User: The target is a DUF1330 domain-containing protein from Pseudomonadota, possibly just one domain of it: MSTYLINHLRIPGDVPNLSALDYLDQVEATVAPYGGKWLAMGPATVTEGTWPGAVVLMEFPSREQADNWYNSAAYQKILPLRVNSAISDIVLIDELPEGFTVKAYAADVRRQITGG

The starting design is a 93-residue minibinder: MPEPYRRILRGAAAEARDIIERFRDKGGKNPDLYYQVLLDTFKSALKQFLRELRAAGGDPKDDPDEREFRRRVKRLERRHARAFLREARRLAR

Predicted structure:
Amino acid sequence: MSTYLINHLRIPGDVPNLSALDYLDQVEATVAPYGGKWLAMGPATVTEGTWPGAVVLMEFPSREQADNWYNSAAYQKILPLRVNSAISDIVLIDELPEGFTVKAYAADVRRQITGG
Amino acid sequence: MPEPYRRILRGAAAEARDIIERFRDKGGKNPDLYYQVLLDTFKSALKQFLRELRAAGGDPKDDPDEREFRRRVKRLERRHARAFLREARRLAR
């Protein structure tokens, strides 16, 4: 089951600085052995509310692969280039299970809060 | 000033406080990065205000809400920029 990585990042100005560009030049090589891929990247279009900055969305084949990548020697070596050039909040969220529906989720939550 | 515009100001102030807290938690590293992102927060708040004003049918030119918003966002910017610089100075010791 896939795991998604979401990076909410804020950078000074409109474009990455040289350190961030050095990171971007190297990061794909660190991700490839773990099967990761970029699904979306760039400034957010704000439909409602606020979103200061940009978003990167990635997919890994599993939570374990995402964890192994993040903790890998290769990634940790370049990590300071990102940390020193952007303010990031990075989270993982797992793919929904097969058969999931929003309606069934809502029904289950309603049962929980109404004592059923 | 209408609630949607006040919400933008509250959001910008909260974000600025968050940036300062993150900077402190990192021991004051990369002060230029954090400072510029803090200033960009208030630029973004102004942009969001202008978008919402236009969407509500307003014209920024000579609008009293626009003048009030500009005064308040600049005041917030100055306050948080001073707080940031004070923190940066303390942590640089």

Where do they meet?

Advisor: Binder L33, Y34, Q36 and V37, on helix 2, cover a patch around target P12 and I87. On helix 1, binder E15 and D18 form salt bridges with target R10, and binder R22 pairs with target D89. Binder N30 and D40 hydrogen-bond to target N84 and the G13 backbone, respectively. All structures and binding changes here are computed, not measured.

User: What do E15Y and D18W do to the binder?

Advisor: Predicted affinity falls, so the starting design remains the baseline. Aromatic rings replace both acids that pair with target R10, and no reliable pose emerges. Lost charge pairing or added bulk could be responsible.

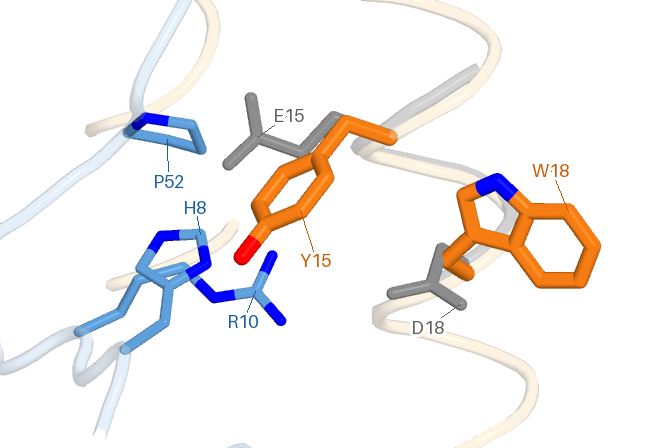
E15Y and D18W are laid onto the earlier pose near target H8, R10 and P52, with old side chains gray, new ones orange and target residues blue. The close-ups each come from a single predicted structure, whose polar contacts are dashed; the text goes by what most predictions agree on, which may be fewer bonds.

User: What about E66L with V73L?

Advisor: Predicted affinity is essentially unchanged, and the baseline stays. Both positions lie on helix 3, with no lasting target contact before or after.

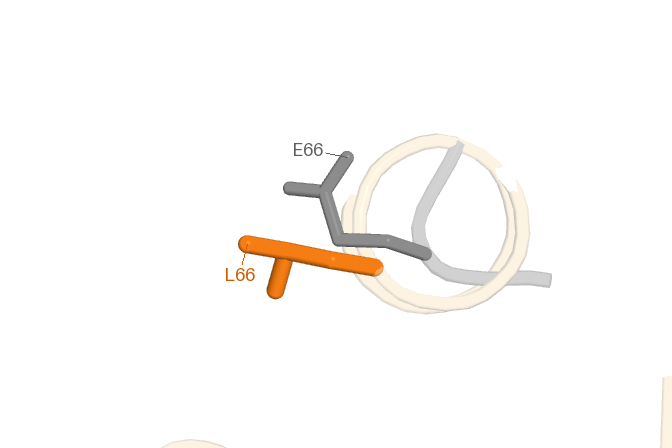
E66L is shown with no target residue near enough to draw.

User: And L33Q with D40K?

Advisor: The predicted effect is strongly negative, and the binder's placement becomes uncertain. Binder L33 rests against target P12, S85, A86 and I87, where polar glutamine may fit poorly. Lysine also reverses the charge of the residue bonded to the target G13 backbone.

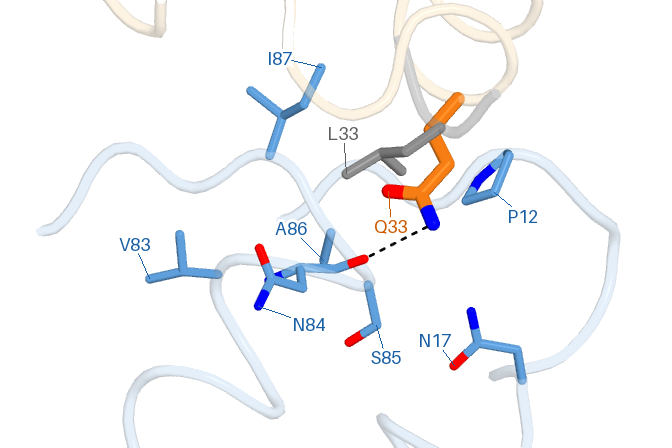
L33Q is shown by target P12, S85, A86 and I87.

User: How do A12H and R51Q fare?

Advisor: This candidate outperforms in silico and becomes the baseline. Binder H12 reaches target T50, which alanine does not, while Q51 grazes target T45 and V46. Binder S44 and Q48 gain contacts with target P52 and V46, respectively. The wider footprint may outweigh losing the D18 salt bridge and V37's contact with target I11, though neither replacement is tested alone.

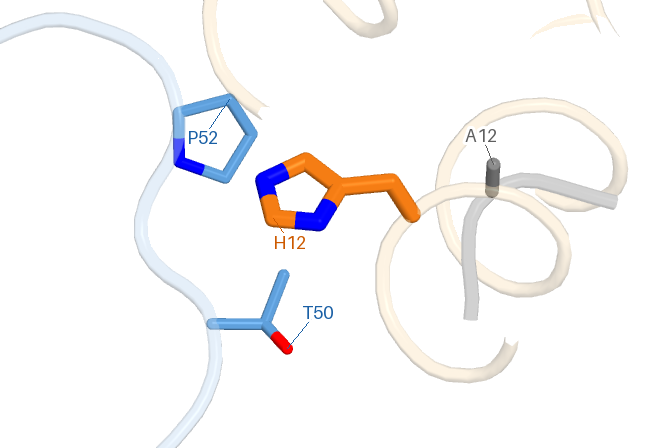
A12H appears beside target T50 and P52.

User: What happens with R22E and L33R?

Advisor: Predicted affinity falls sharply, with no dependable pose. Binder R22 lies near the like-charged target R10 but also pairs with target D89, which glutamate could repel. Arginine at 33 probably adds a cost by bringing charge to a largely nonpolar patch.

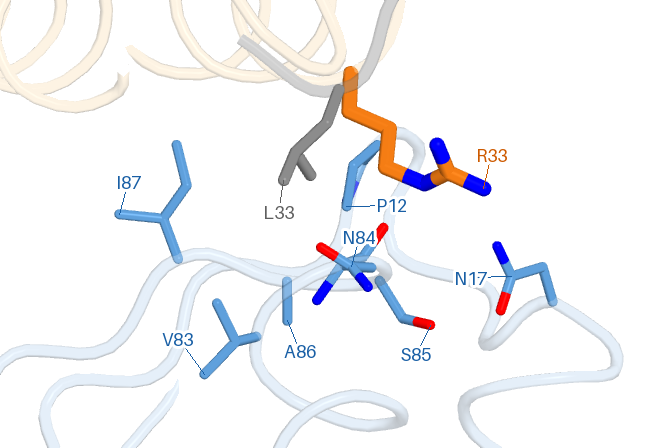
L33R is drawn with target P12, S85, A86 and I87.

User: And N30S with L33F?

Advisor: The pair is expected to reduce affinity. Phenylalanine keeps leucine's partners, but serine in the binder loop loses both the hydrogen bond and the packing with target N84. That loss is a plausible cause, although the ring may contribute.

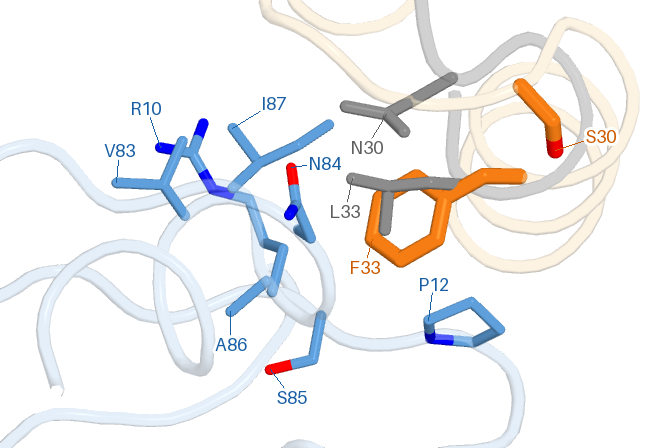
N30S and L33F appear near target P12, N84 and I87.

User: What about G11Y, E15H and A16I?

Advisor: This candidate underperforms in silico. Binder Y11 leans on target T50, H15 hydrogen-bonds to it while still touching target P52, and I16 makes no stable contact. These additions apparently fail to repay the lost salt bridge with target R10.

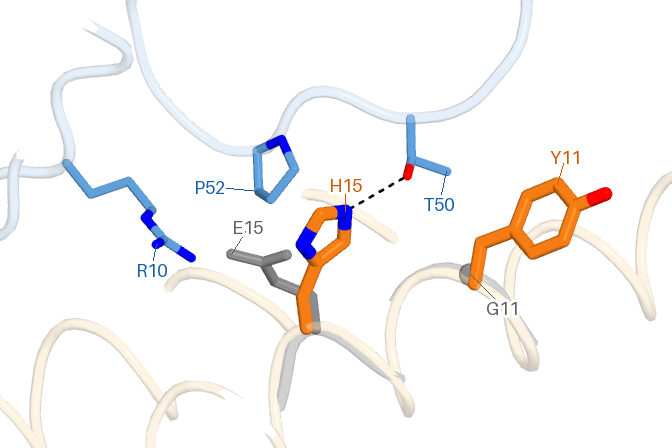
G11Y and E15H are shown with target R10, T50 and P52.

User: How about L33M with V37N?

Advisor: The predicted effect is about neutral, so neither is kept. Methionine retains leucine's partners. Binder N37 keeps valine's and adds a hydrogen bond to the target R10 backbone, while binder I19 and R22 gain contact with target I87. The cost of burying a polar amide may cancel these gains.

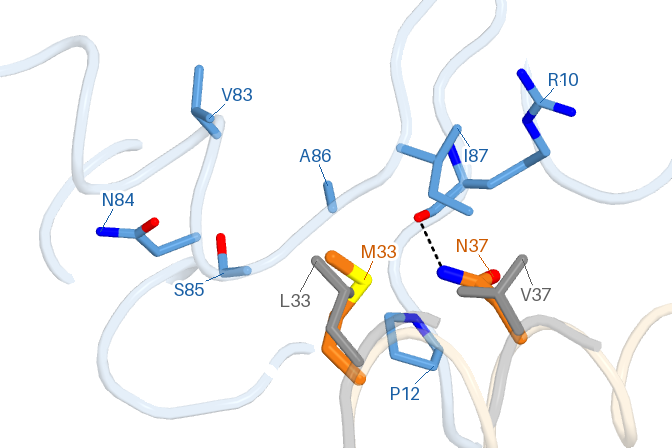
L33M and V37N appear by target R10, P12 and I87.

User: What do N30T and V37W do?

Advisor: Predicted affinity falls steeply, and no clear binding mode remains. Binder V37 nestles against target R10, P12 and I87, where tryptophan is probably too large. Threonine may also give up the hydrogen bond to target N84.

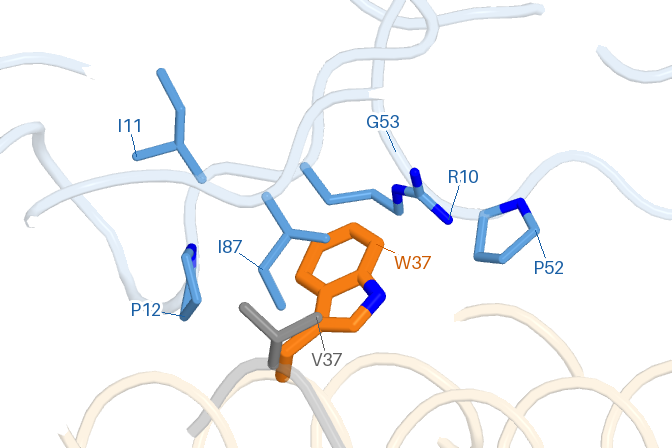
V37W is drawn among target R10, P12, P52 and I87.

User: And Y34R with Q36I?

Advisor: They are expected to reduce affinity greatly. In the baseline, binder Y34 covers target I87 and binder Q36 lies against target P12. The candidate cannot be placed reliably, perhaps because a charge replaces aromatic packing or because branched isoleucine fits poorly.

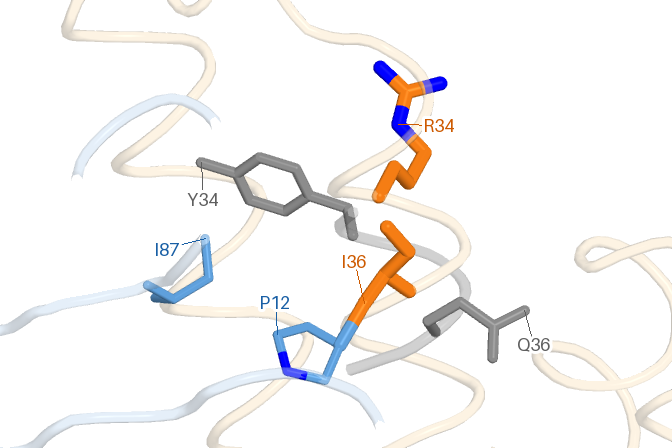
Y34R and Q36I are shown with target P12 and I87.

User: What about E21R with L33M?

Advisor: Predicted affinity rises, and both join the baseline. Binder M33 touches the same target residues as leucine, and binder R22 gains contact with target I87. Flexible methionine may settle better into the patch. Binder R21 has no stable target contact, but an indirect contribution cannot be excluded.

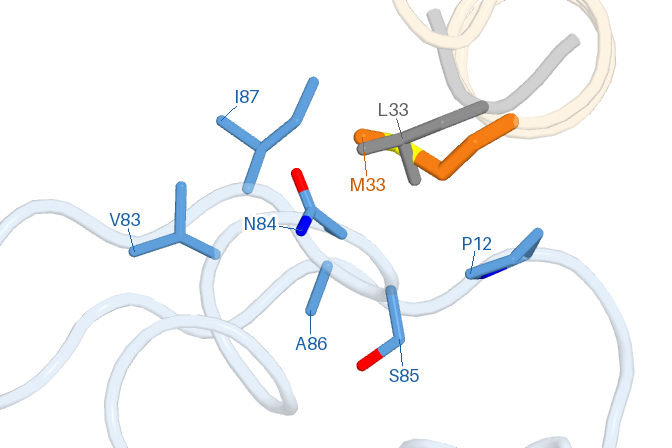
L33M appears against target P12, S85, A86 and I87.

User: How do I19A and K47Y fare?

Advisor: The candidate underperforms badly in silico. Shortening binder I19 removes its contact with target I87, while position 47 does not engage the target with either side chain. Lost hydrophobic packing is the likelier explanation.

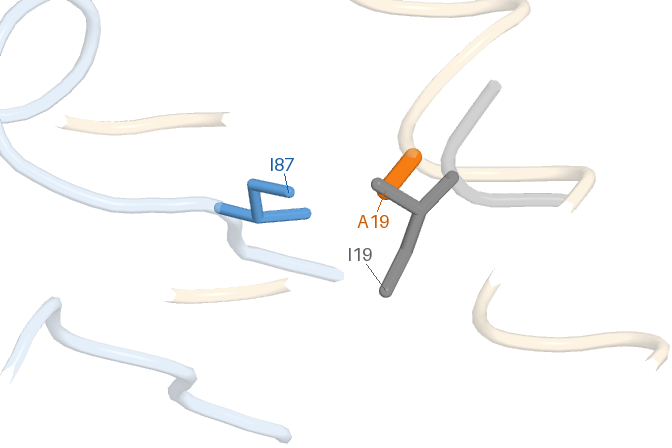
I19A is shown beside target I87.

User: And G11Y, H12A and M33L together?

Advisor: Their predicted effect is strongly negative. Binder Y11 meets target T50, but A12 loses it. Leucine keeps methionine's partners, yet binder T41 and S44 leave target P52, and binder Q48 leaves target V46. This edge of the interface seems to loosen despite the tyrosine.

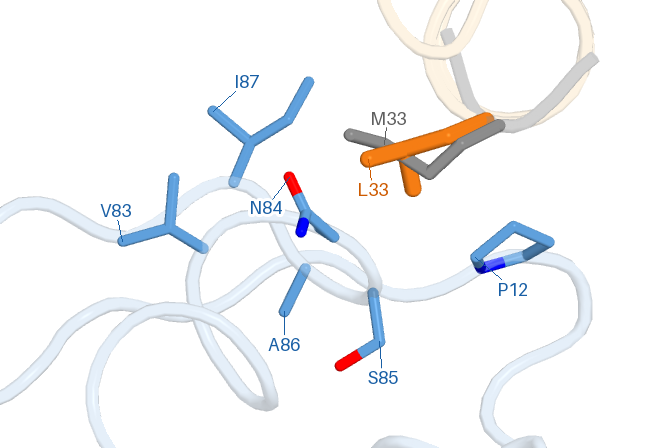
M33L is drawn near target P12, S85, A86 and I87.

User: What about M33L with V37E?

Advisor: Predicted affinity falls a long way, leaving no trustworthy pose. Leucine at 33 is tolerated in earlier baselines, so suspicion rests on glutamate. It would bury a charge against target P12 and I87, which nearby target R10 may not offset.

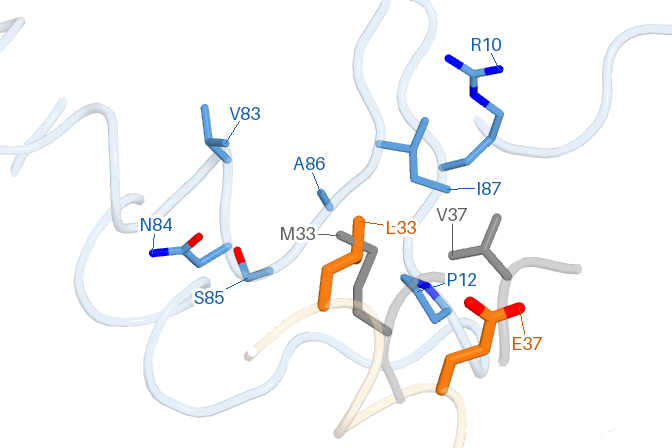
M33L and V37E appear with target R10, P12 and I87.

User: What happens with M33Y, S44Y and Q51F?

Advisor: These are expected to reduce affinity severely, and the pose is unresolved. Three rings replace binder residues that sit by target P12, P52 and V46, respectively. Crowding is plausible, but no single replacement can be blamed.

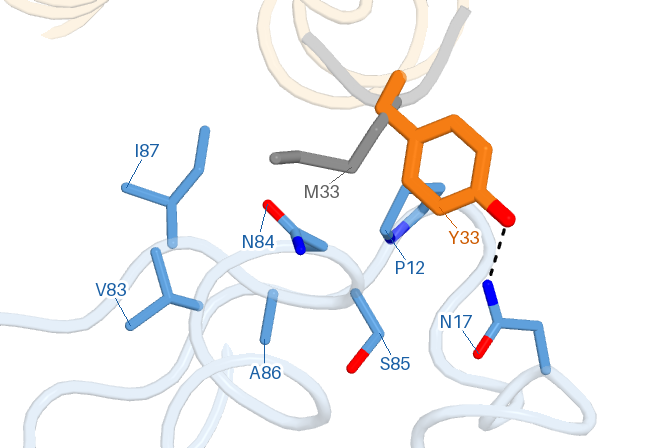
M33Y is shown by target P12, S85, A86 and I87.

User: And G11Y with M33I?

Advisor: This candidate underperforms by a wide margin in silico. Binder I33 keeps target P12 and S85 but loses A86 and I87, suggesting that branching near the backbone fits poorly. Binder Y11 again meets target T50, and binder T41 and Q48 again lose their contacts, so tyrosine may share the blame.

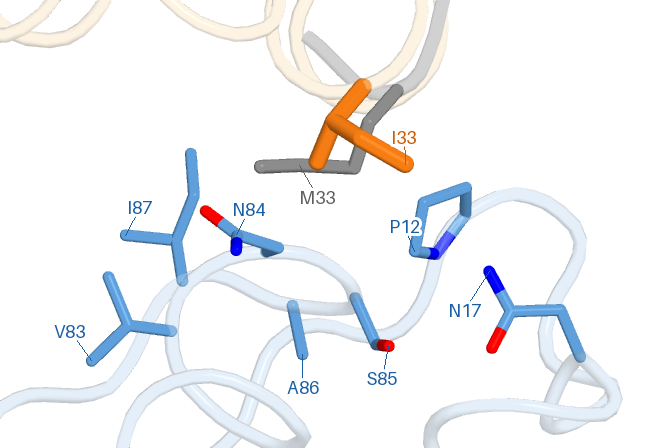
M33I is drawn with target P12, S85, A86 and I87.

User: How about E15I, K26N and S44A?

Advisor: They are expected to enhance affinity and are carried forward. Binder I15 gives up the salt bridge with target R10 and lies against target T50 and P52. Binder A44 keeps that proline contact and H12 gains it, while N26 does not engage the target. Binder R22 loses target I87 and binder T41 loses target P52. A better nonpolar fit around the proline may explain the net gain, though the replacements are not separated.

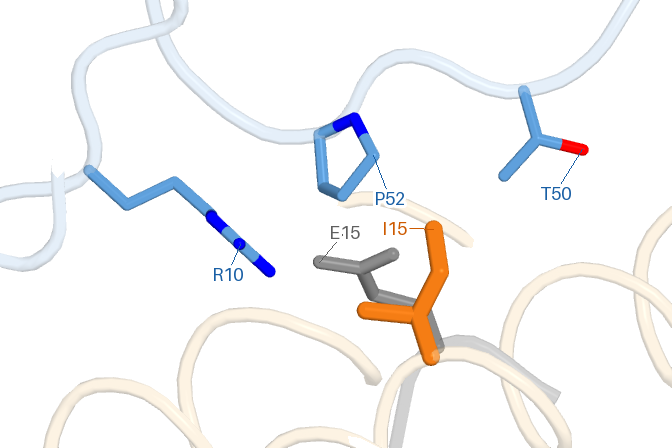
E15I appears near target R10, T50 and P52.

User: Which design is best overall?

Advisor: That last candidate, which carries A12H, E15I, E21R, K26N, L33M, S44A and R51Q. It far outperforms the start in silico, with a confidently modelled interface.

Its sequence is: MPEPYRRILRGHAAIARDIIRRFRDNGGKNPDMYYQVLLDTFKAALKQFLQELRAAGGDPKDDPDEREFRRRVKRLERRHARAFLREARRLAR

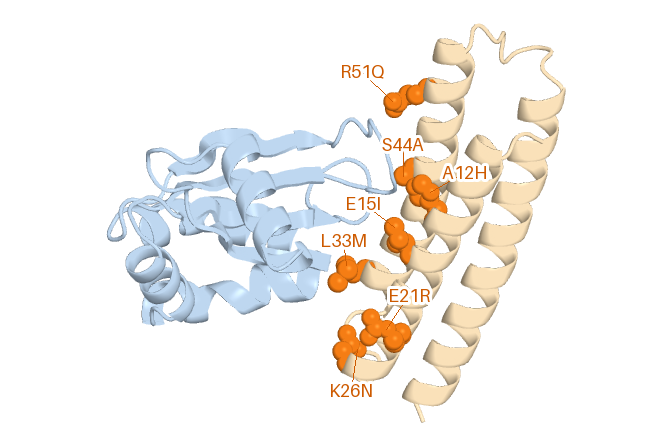
The whole complex shows the target in pale blue, the binder in pale orange and side chains that differ from the start as orange spheres.

User: What does this target want from a binder?

Advisor: The predictions favor nonpolar cover over two patches. Around target P12 and I87, that means methionine or leucine at binder 33, a compact uncharged residue at 37, and retaining I19, Y34 and Q36. Around target T50 and P52, they favor binder H12, a hydrophobic I15 and a small residue at 44. The best design also has polar links from binder R22, N30, D40 and Q48 to target D89, N84 and the G13 and G49 backbones, respectively. A salt bridge to target R10 appears dispensable when packing compensates.

The predictions disfavor candidates with polar, charged, aromatic or beta-branched residues at binder 33, tryptophan or glutamate at 37, tyrosine at 11, or shorter side chains at 19 and 30. Since every candidate combines replacements, these preferences remain inferences.